Researcher: The target is a thioesterase superfamily protein from Alphaproteobacteria.

Target sequence: MTDDLLEETLLPVPDGYEQMNWSRGFGRQIGPLYERQGEGQAYSRAFRVEEHHTNGMGNCHGGMLMAFADTAFGHAVTVAHHRYWVTVRLLTDFVSAAHLGDWVEGSAEITGEEDGFITVSGKIWVGERTVMTGSGVFKALGERP

Starting binder: MSDTEIIIRNENGKVLDRVDESKVAGIRVDRADYRDNSRVVLFVALKDGPTKPYPIGASKKSQ

Structure prediction before any mutation:
């Protein structure tokens, strides 16, 4: 009965998403996370809001949304340049809530780069509803294998 | 007004983007620091959409 109810109220993992295999660190603790590669440099990252992501009242914790934004927006650097990067600035506006069971997606696009500083404009959403908008400044480091 | 475009350039004159002025809610300039390196970053806030940041110049670290 509980599983049937969850099937009726929760969407399956959308087509094209694969679970990220983060086995260490903070990424493991905030997971599971998912990623989908689109055409060219298009991509998205995602997660299903589960109990451990919430503030205990059924809404995704703002801190979790910030953690997700960091990796979802920074991934633009990885996709475009295949370089390691660090976060220099992450500015966000919390526009609306994400709720227990929501499939939260995020992506960003590069708006500029100079001297290893890469700037991005990002968005986090549930379906047609914007949850967060943000700006990232990243410093690209060494090449990734 | 009919048609006004904001042209965003870095310190070397390279065009980074062109933005319809009618879509701009505000513009803010700030500094982004990493170790001894800095950049002056222009944050273009849009009326309907995410803010777009652009690295427009070098800055000497003052701290």
């Amino acid at each position: 009965m509980t599983d049937d109810l969850l099937e009726e109220t929760l969407l399956p993992v959308p087509d094209g998403y694969e679970q990220m295999n983060w086995s260490r660190g903070f990424g493991r603790q905030i997971g599971p996370l998912y990623e989908r590669q689109g055409e060219g440099q298009a991509y998205s990252r995602a997660f299903r809001v589960e109990e451990h992501h919430t503030n205990g009242m059924g809404n995704c914790h703002g801190g979790m949304l910030m953690a997700f934004a960091d990796t979802a927006f920074g991934h633009a650097v990885t996709v475009a340049h295949h370089r390691y990067w660090v976060t220099v600035r992450l500015l966000t506006d919390f526009v609306s809530a994400a709720h227990l069971g929501d499939w939260v997606e995020g992506s960003a696009e590069i708006t500029g780069e100079e001297d290893g500083f890469i700037t991005v404009s990002g968005k986090i959403w549930v379906g047609e509803r914007t949850v967060m908008t943000g700006s990232g400044v990243f410093k690209a480091l060494g090449e990734r294998p | 007004m009919s048609d006004t475009e904001i042209i965003i350039r870095n310190e070397n004159g390279k065009v980074l983007d062109r933005v319809d002025e009618s879509k701009v809610a505000g513009i803010r300039v700030d500094r982004a620091d990493y170790r001894d390196n800095s950049r002056v970053v222009l944050f273009v806030a849009l009326k309907d959409g995410p803010t777009k940041p652009y690295p427009i110049g070098a800055s000497k670290k003052s701290q």

Modeller: Every structure and binding effect here is computed, not measured.

Researcher: What does Y34F, in the binder's third strand, do?

Modeller: Predicted affinity is about the same, so the starting design remains the current lead. Either ring rests against target Val86, Val88, Phe117, Lys139 and Leu141, suggesting that this largely hydrophobic patch has little use for the hydroxyl.

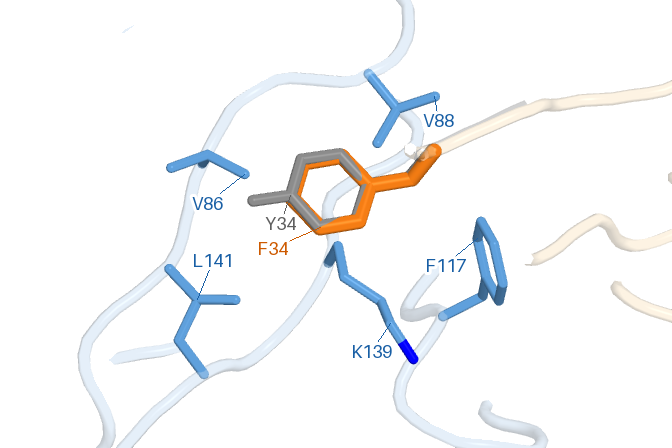
Y34F, with the old side chain gray, the new one orange, and target Val86, Val88, Phe117, Lys139 and Leu141 blue. In every panel, a dashed line is a polar contact in that particular model; the discussion ignores those that don't recur across predictions.

Researcher: And F43V, in the fourth strand?

Modeller: Predicted affinity falls sharply. Binder Phe43 lies against target Leu91, and with valine the binder cannot be placed reliably. The shorter side chain probably fails to reach that hydrophobic partner.

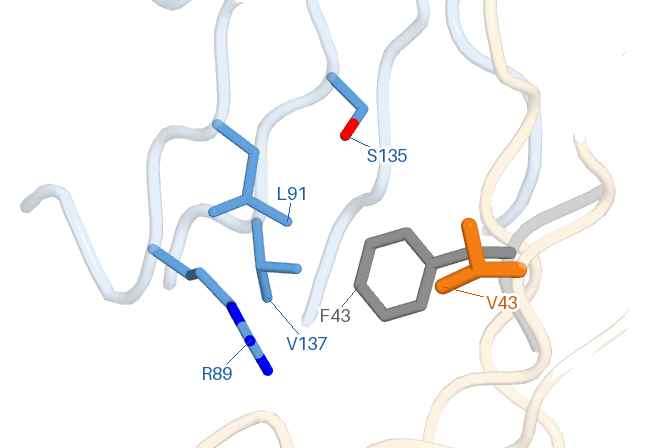
F43V beside target Arg89, Leu91, Ser135 and Val137.

Researcher: What about E11R+A32S+D33E?

Modeller: Predicted affinity is lower. Beforehand, the binder's loop residue Glu11 sits near the like-charged target Glu114. In its third strand, Ala32 grazes target Val88, Phe117 and Val137, and Asp33 grazes Val88. The variant's placement is uncertain, and no single swap can be blamed.

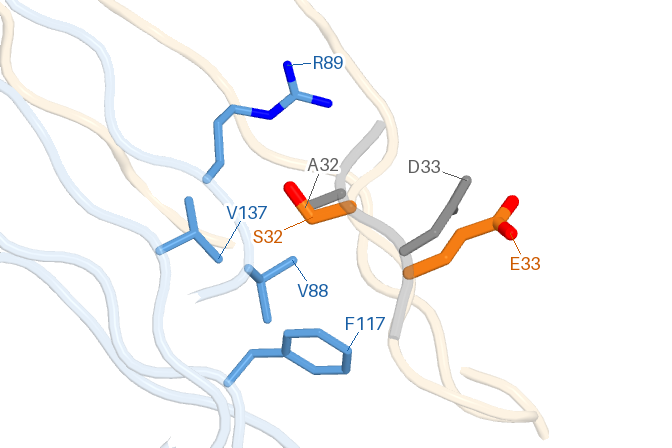
A32S+D33E with target Val88, Arg89, Phe117 and Val137.

Researcher: How does A32V fare?

Modeller: Predicted affinity rises, making this the current lead. Where alanine only skims the surface, valine settles against target Val88, Arg89, Phe117 and Val137, plausibly filling a mostly nonpolar gap. Binder Arg39 also gains a salt bridge to target Glu114.

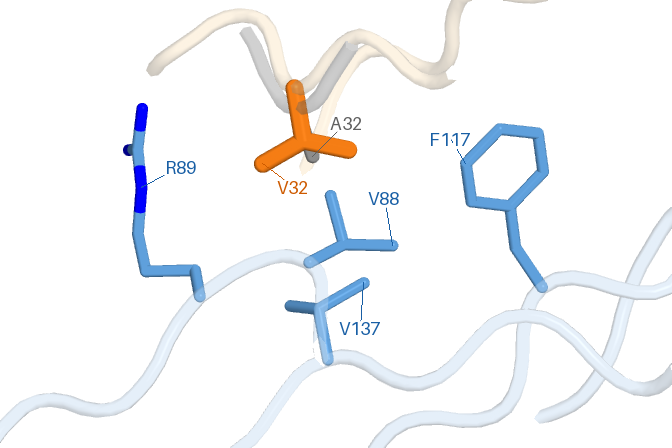
A32V with target Val88, Arg89, Phe117 and Val137.

Researcher: What happens with P55R, in the fifth strand?

Modeller: Predicted affinity is far lower. Binder Pro55 fits against target Gly112, Glu113, Glu114 and Thr119, whereas the variant has no dependable binding arrangement. Despite the nearby acids, this spot seems to suit a compact ring better than a long, positive side chain.

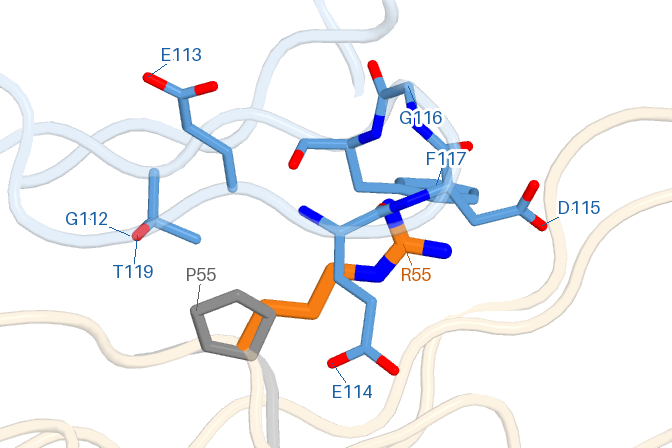
P55R laid onto the earlier design's pose, with target Gly112 through Phe117 and Thr119.

Researcher: And D30Q, in the third strand?

Modeller: Predicted affinity falls. The salt bridge from binder Asp30 to target Arg89 becomes a hydrogen bond. Neutral glutamine can still engage arginine, but the lost charge attraction probably matters.

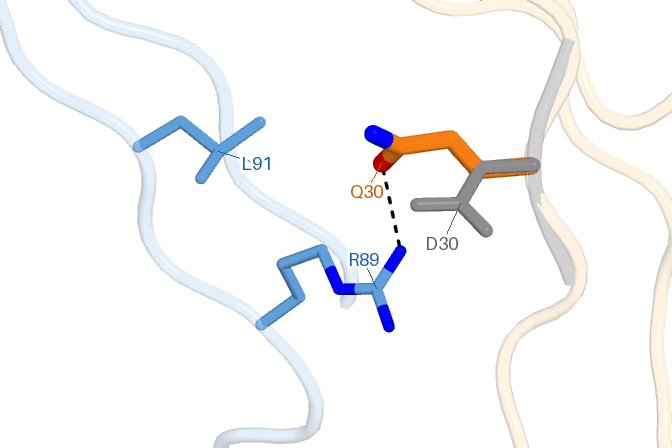
D30Q near target Arg89 and Leu91.

Researcher: What comes of R39I+T51V+P55I?

Modeller: This trial lowers predicted affinity. In the binder's fourth strand, Ile39 keeps contact with target Phe117 but loses arginine's salt bridge to Glu114. Binder Val51, in a loop, retains the backbone hydrogen bond to target Ser121 but leaves Ser135. Binder Ile55 keeps proline's partners and adds target Phe117, which binder Val32 no longer reaches. The swaps' effects cannot be separated.

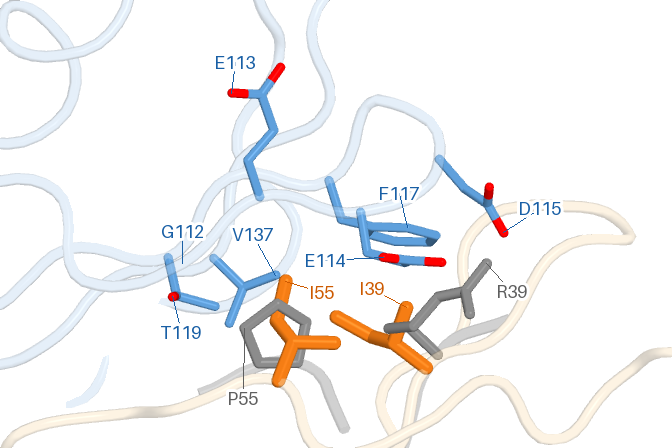
R39I+P55I with target Gly112 through Asp115, Phe117, Thr119 and Val137.

Researcher: What does D30V do?

Modeller: Predicted affinity falls steeply. Valine only brushes target Arg89, and binder Val32 and Arg39 lose contacts too, although others form. The order of aspartate, then glutamine, then valine suggests that this target arginine favors an opposite charge, with a hydrogen bond a partial substitute.

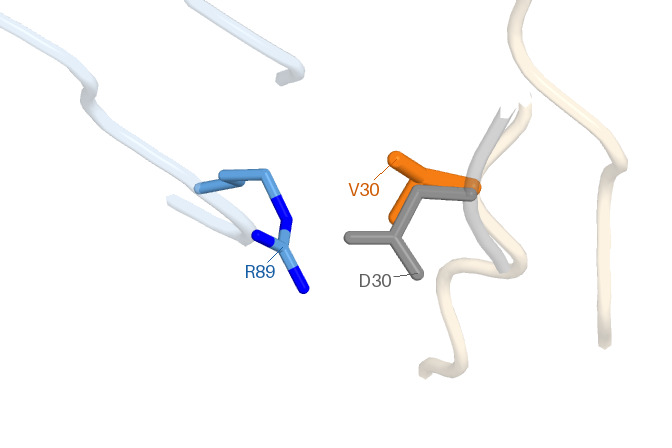
D30V beside target Arg89.

Researcher: How about E11L?

Modeller: Predicted affinity holds steady, and the swap is not kept. Leucine removes the like-charge pairing with target Glu114 but finds no lasting contact itself. Binder Gly57 gains a backbone hydrogen bond to that glutamate, with no evident net benefit.

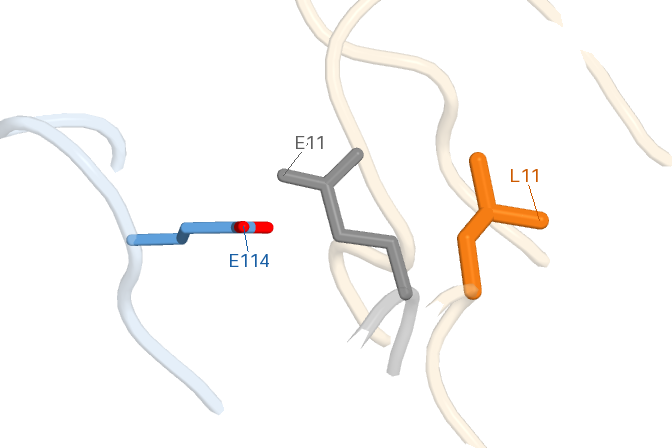
E11L with target Glu114.

Researcher: And R28K, in the third strand?

Modeller: There is little change in predicted affinity, so arginine stays. Neither side chain touches the target consistently here, which may explain the indifference.

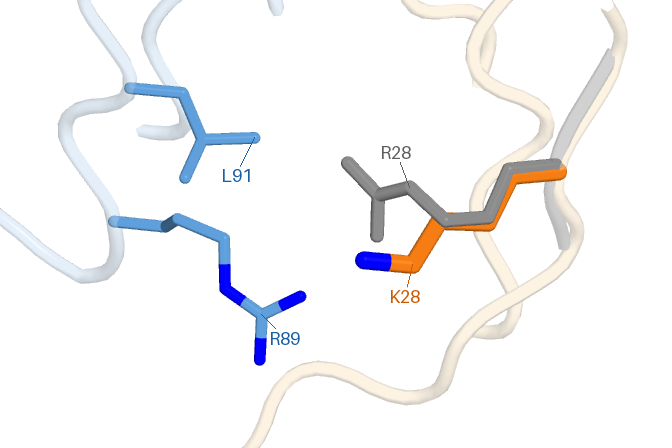
R28K with target Arg89 and Leu91.

Researcher: What about D33Y+N37A+Y54G?

Modeller: Predicted affinity is much lower. In the current lead, binder Asp33 skims target Val88, fourth-strand Asn37 meets target Phe117, and fifth-strand Tyr54 meets target Thr111. The variant cannot be positioned with confidence. Trimming side chains could cost packing, and glycine could loosen the strand, but neither cause is isolated.

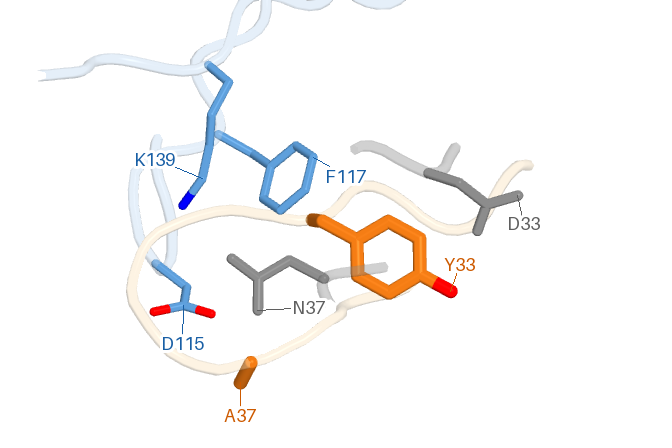
D33Y+N37A laid onto the earlier design's pose, with target Asp115, Phe117 and Lys139.

Researcher: What does the loop swap N12K do?

Modeller: Predicted affinity is essentially unchanged, and asparagine stays. Both residues make only glancing contact with target Glu114. Lysine forms no salt bridge there, and binder Arg39 loses its own.

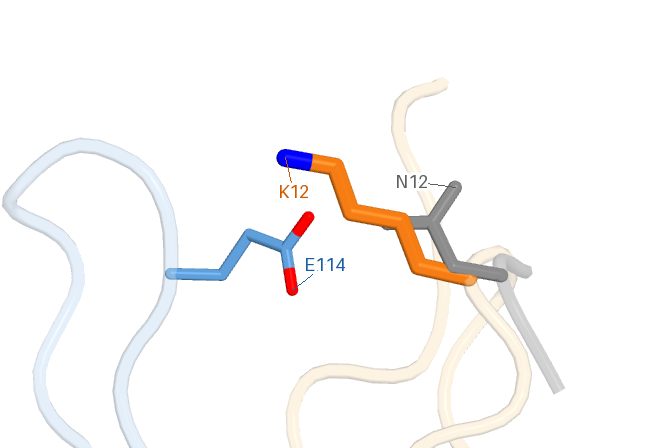
N12K near target Glu114.

Researcher: And R31Q, in the third strand?

Modeller: Predicted affinity stays level, so the current lead stands. Either residue hydrogen-bonds to target Arg89 through its backbone, which probably makes the side chain less important.

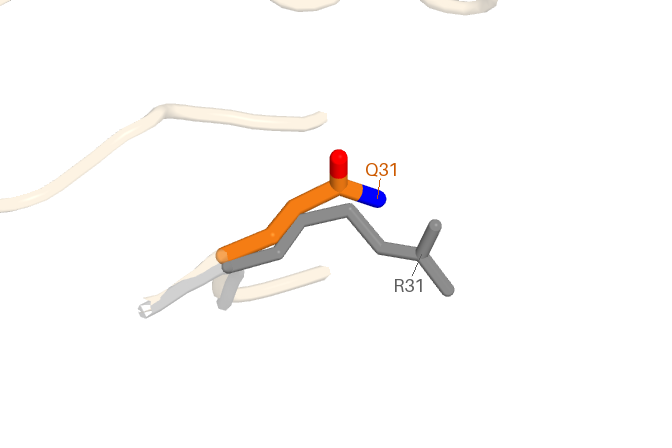
R31Q, with no target residue close enough to draw.

Researcher: How does D33Y+K52H+P55Y fare?

Modeller: Predicted affinity falls a long way. The swaps replace binder Asp33 near target Val88, fifth-strand Lys52 against target Thr111, and Pro55 against target Gly112 through Glu114 and Thr119. No trustworthy arrangement emerges. Given P55R, losing proline is a plausible cause, though the other swaps may contribute.

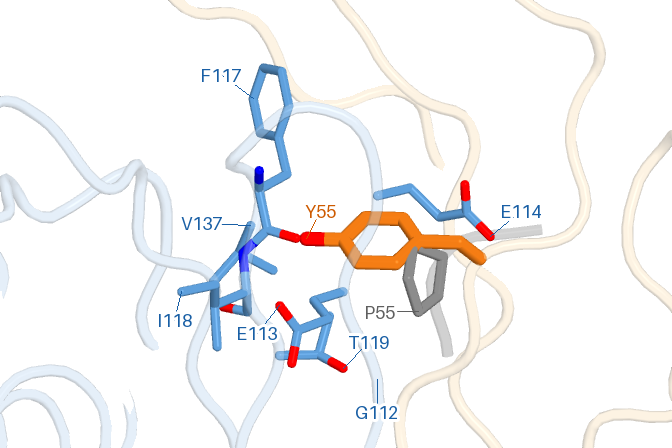
P55Y with target Gly112 through Glu114, Phe117 through Thr119, and Val137.

Researcher: What happens with Y34F+N37E+R39I?

Modeller: Predicted affinity is higher, and all three swaps join A32V in the current lead. Binder Glu37 keeps asparagine's contact with target Phe117 and adds a salt bridge to Lys139. Binder Phe34 holds tyrosine's partners and regains target Leu141. Binder Ile39 gives up a salt bridge but still lies against target Glu114 and Phe117. Elsewhere, binder Val41 reaches target Thr119, and binder Phe43 reaches target Ser135.

The new charge pair is a tempting explanation, since Y34F alone makes little difference in the starting design, but no trial isolates N37E.

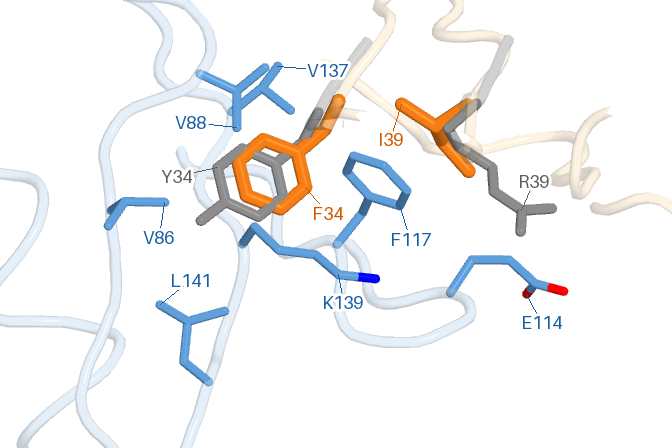
Y34F+R39I with target Val86, Val88, Glu114, Phe117, Val137, Lys139 and Leu141.

Researcher: And P55Y by itself?

Modeller: Predicted affinity falls. Tyrosine touches target Glu114 and Phe117 and hydrogen-bonds to Asp115, but abandons proline's contacts with Gly112, Glu113 and Thr119. Binder Val32, Ile39 and Val41 also lose packing. The new bond apparently cannot make up for a poorer fit.

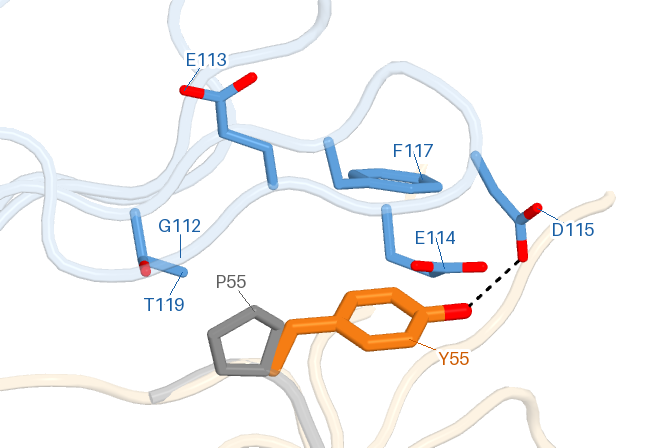
P55Y with target Gly112 through Asp115, Phe117 and Thr119.

Researcher: What does D33V do?

Modeller: Predicted affinity rises, and this becomes the current lead. Valine, like aspartate, only grazes target Val88, so local contacts do not explain the gain. Binder Ser59 now nestles against target Asp115 and hydrogen-bonds to it, while binder Ala58 leaves that residue and some contacts with target Ser135 disappear. Valine's preference for strands might steady the binder, but that is conjecture.

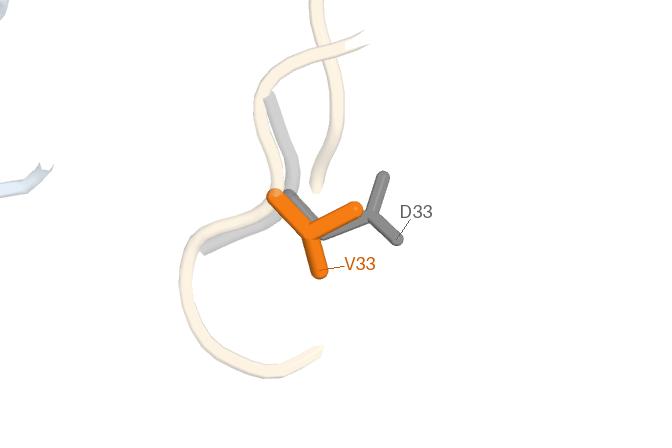
D33V, with no target residue near enough to show.

Researcher: Which design is best overall?

Modeller: The one carrying A32V+D33V+Y34F+N37E+R39I. Its predicted affinity is far higher than the starting binder's, and its interface is modelled with confidence.

Final binder: MSDTEIIIRNENGKVLDRVDESKVAGIRVDRVVFRDESIVVLFVALKDGPTKPYPIGASKKSQ

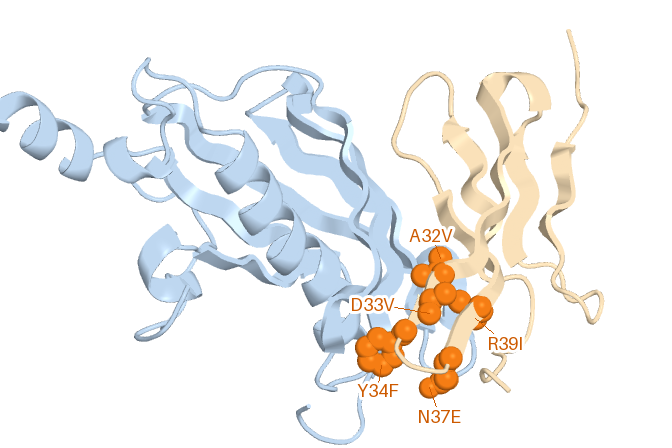
The whole final complex, with the target pale blue, the binder pale orange and the side chains that differ from the start as orange spheres.

Researcher: What does this target want from a binder?

Modeller: The predictions favor hydrophobic coverage of its strands, flanked by acids facing its positive residues. On the binder, that means valine at 32 against target Val88 and Val137, an aromatic ring at 34 over the patch around target Val86 and Phe117, and phenylalanine at 43 against target Leu91. Binder Asp30 pairs with target Arg89. Binder Glu37, paired with target Lys139, and Ile39, against target Phe117, are supported only in combination with Phe34. Valine is also favored at binder position 33, despite little direct contact.

They also favor keeping binder Pro55 against target Gly112 through Glu114. Nearby, binder Thr51 and Pro53 make backbone hydrogen bonds to the target's strands, and binder Ser59 engages target Asp115, though none is tested alone.

The changes to avoid, on these predictions, are removing the binder's charge at 30, shrinking 43 and putting a bulky residue at 55. The single swaps tried at 11, 12, 28 and 31 offer little either way.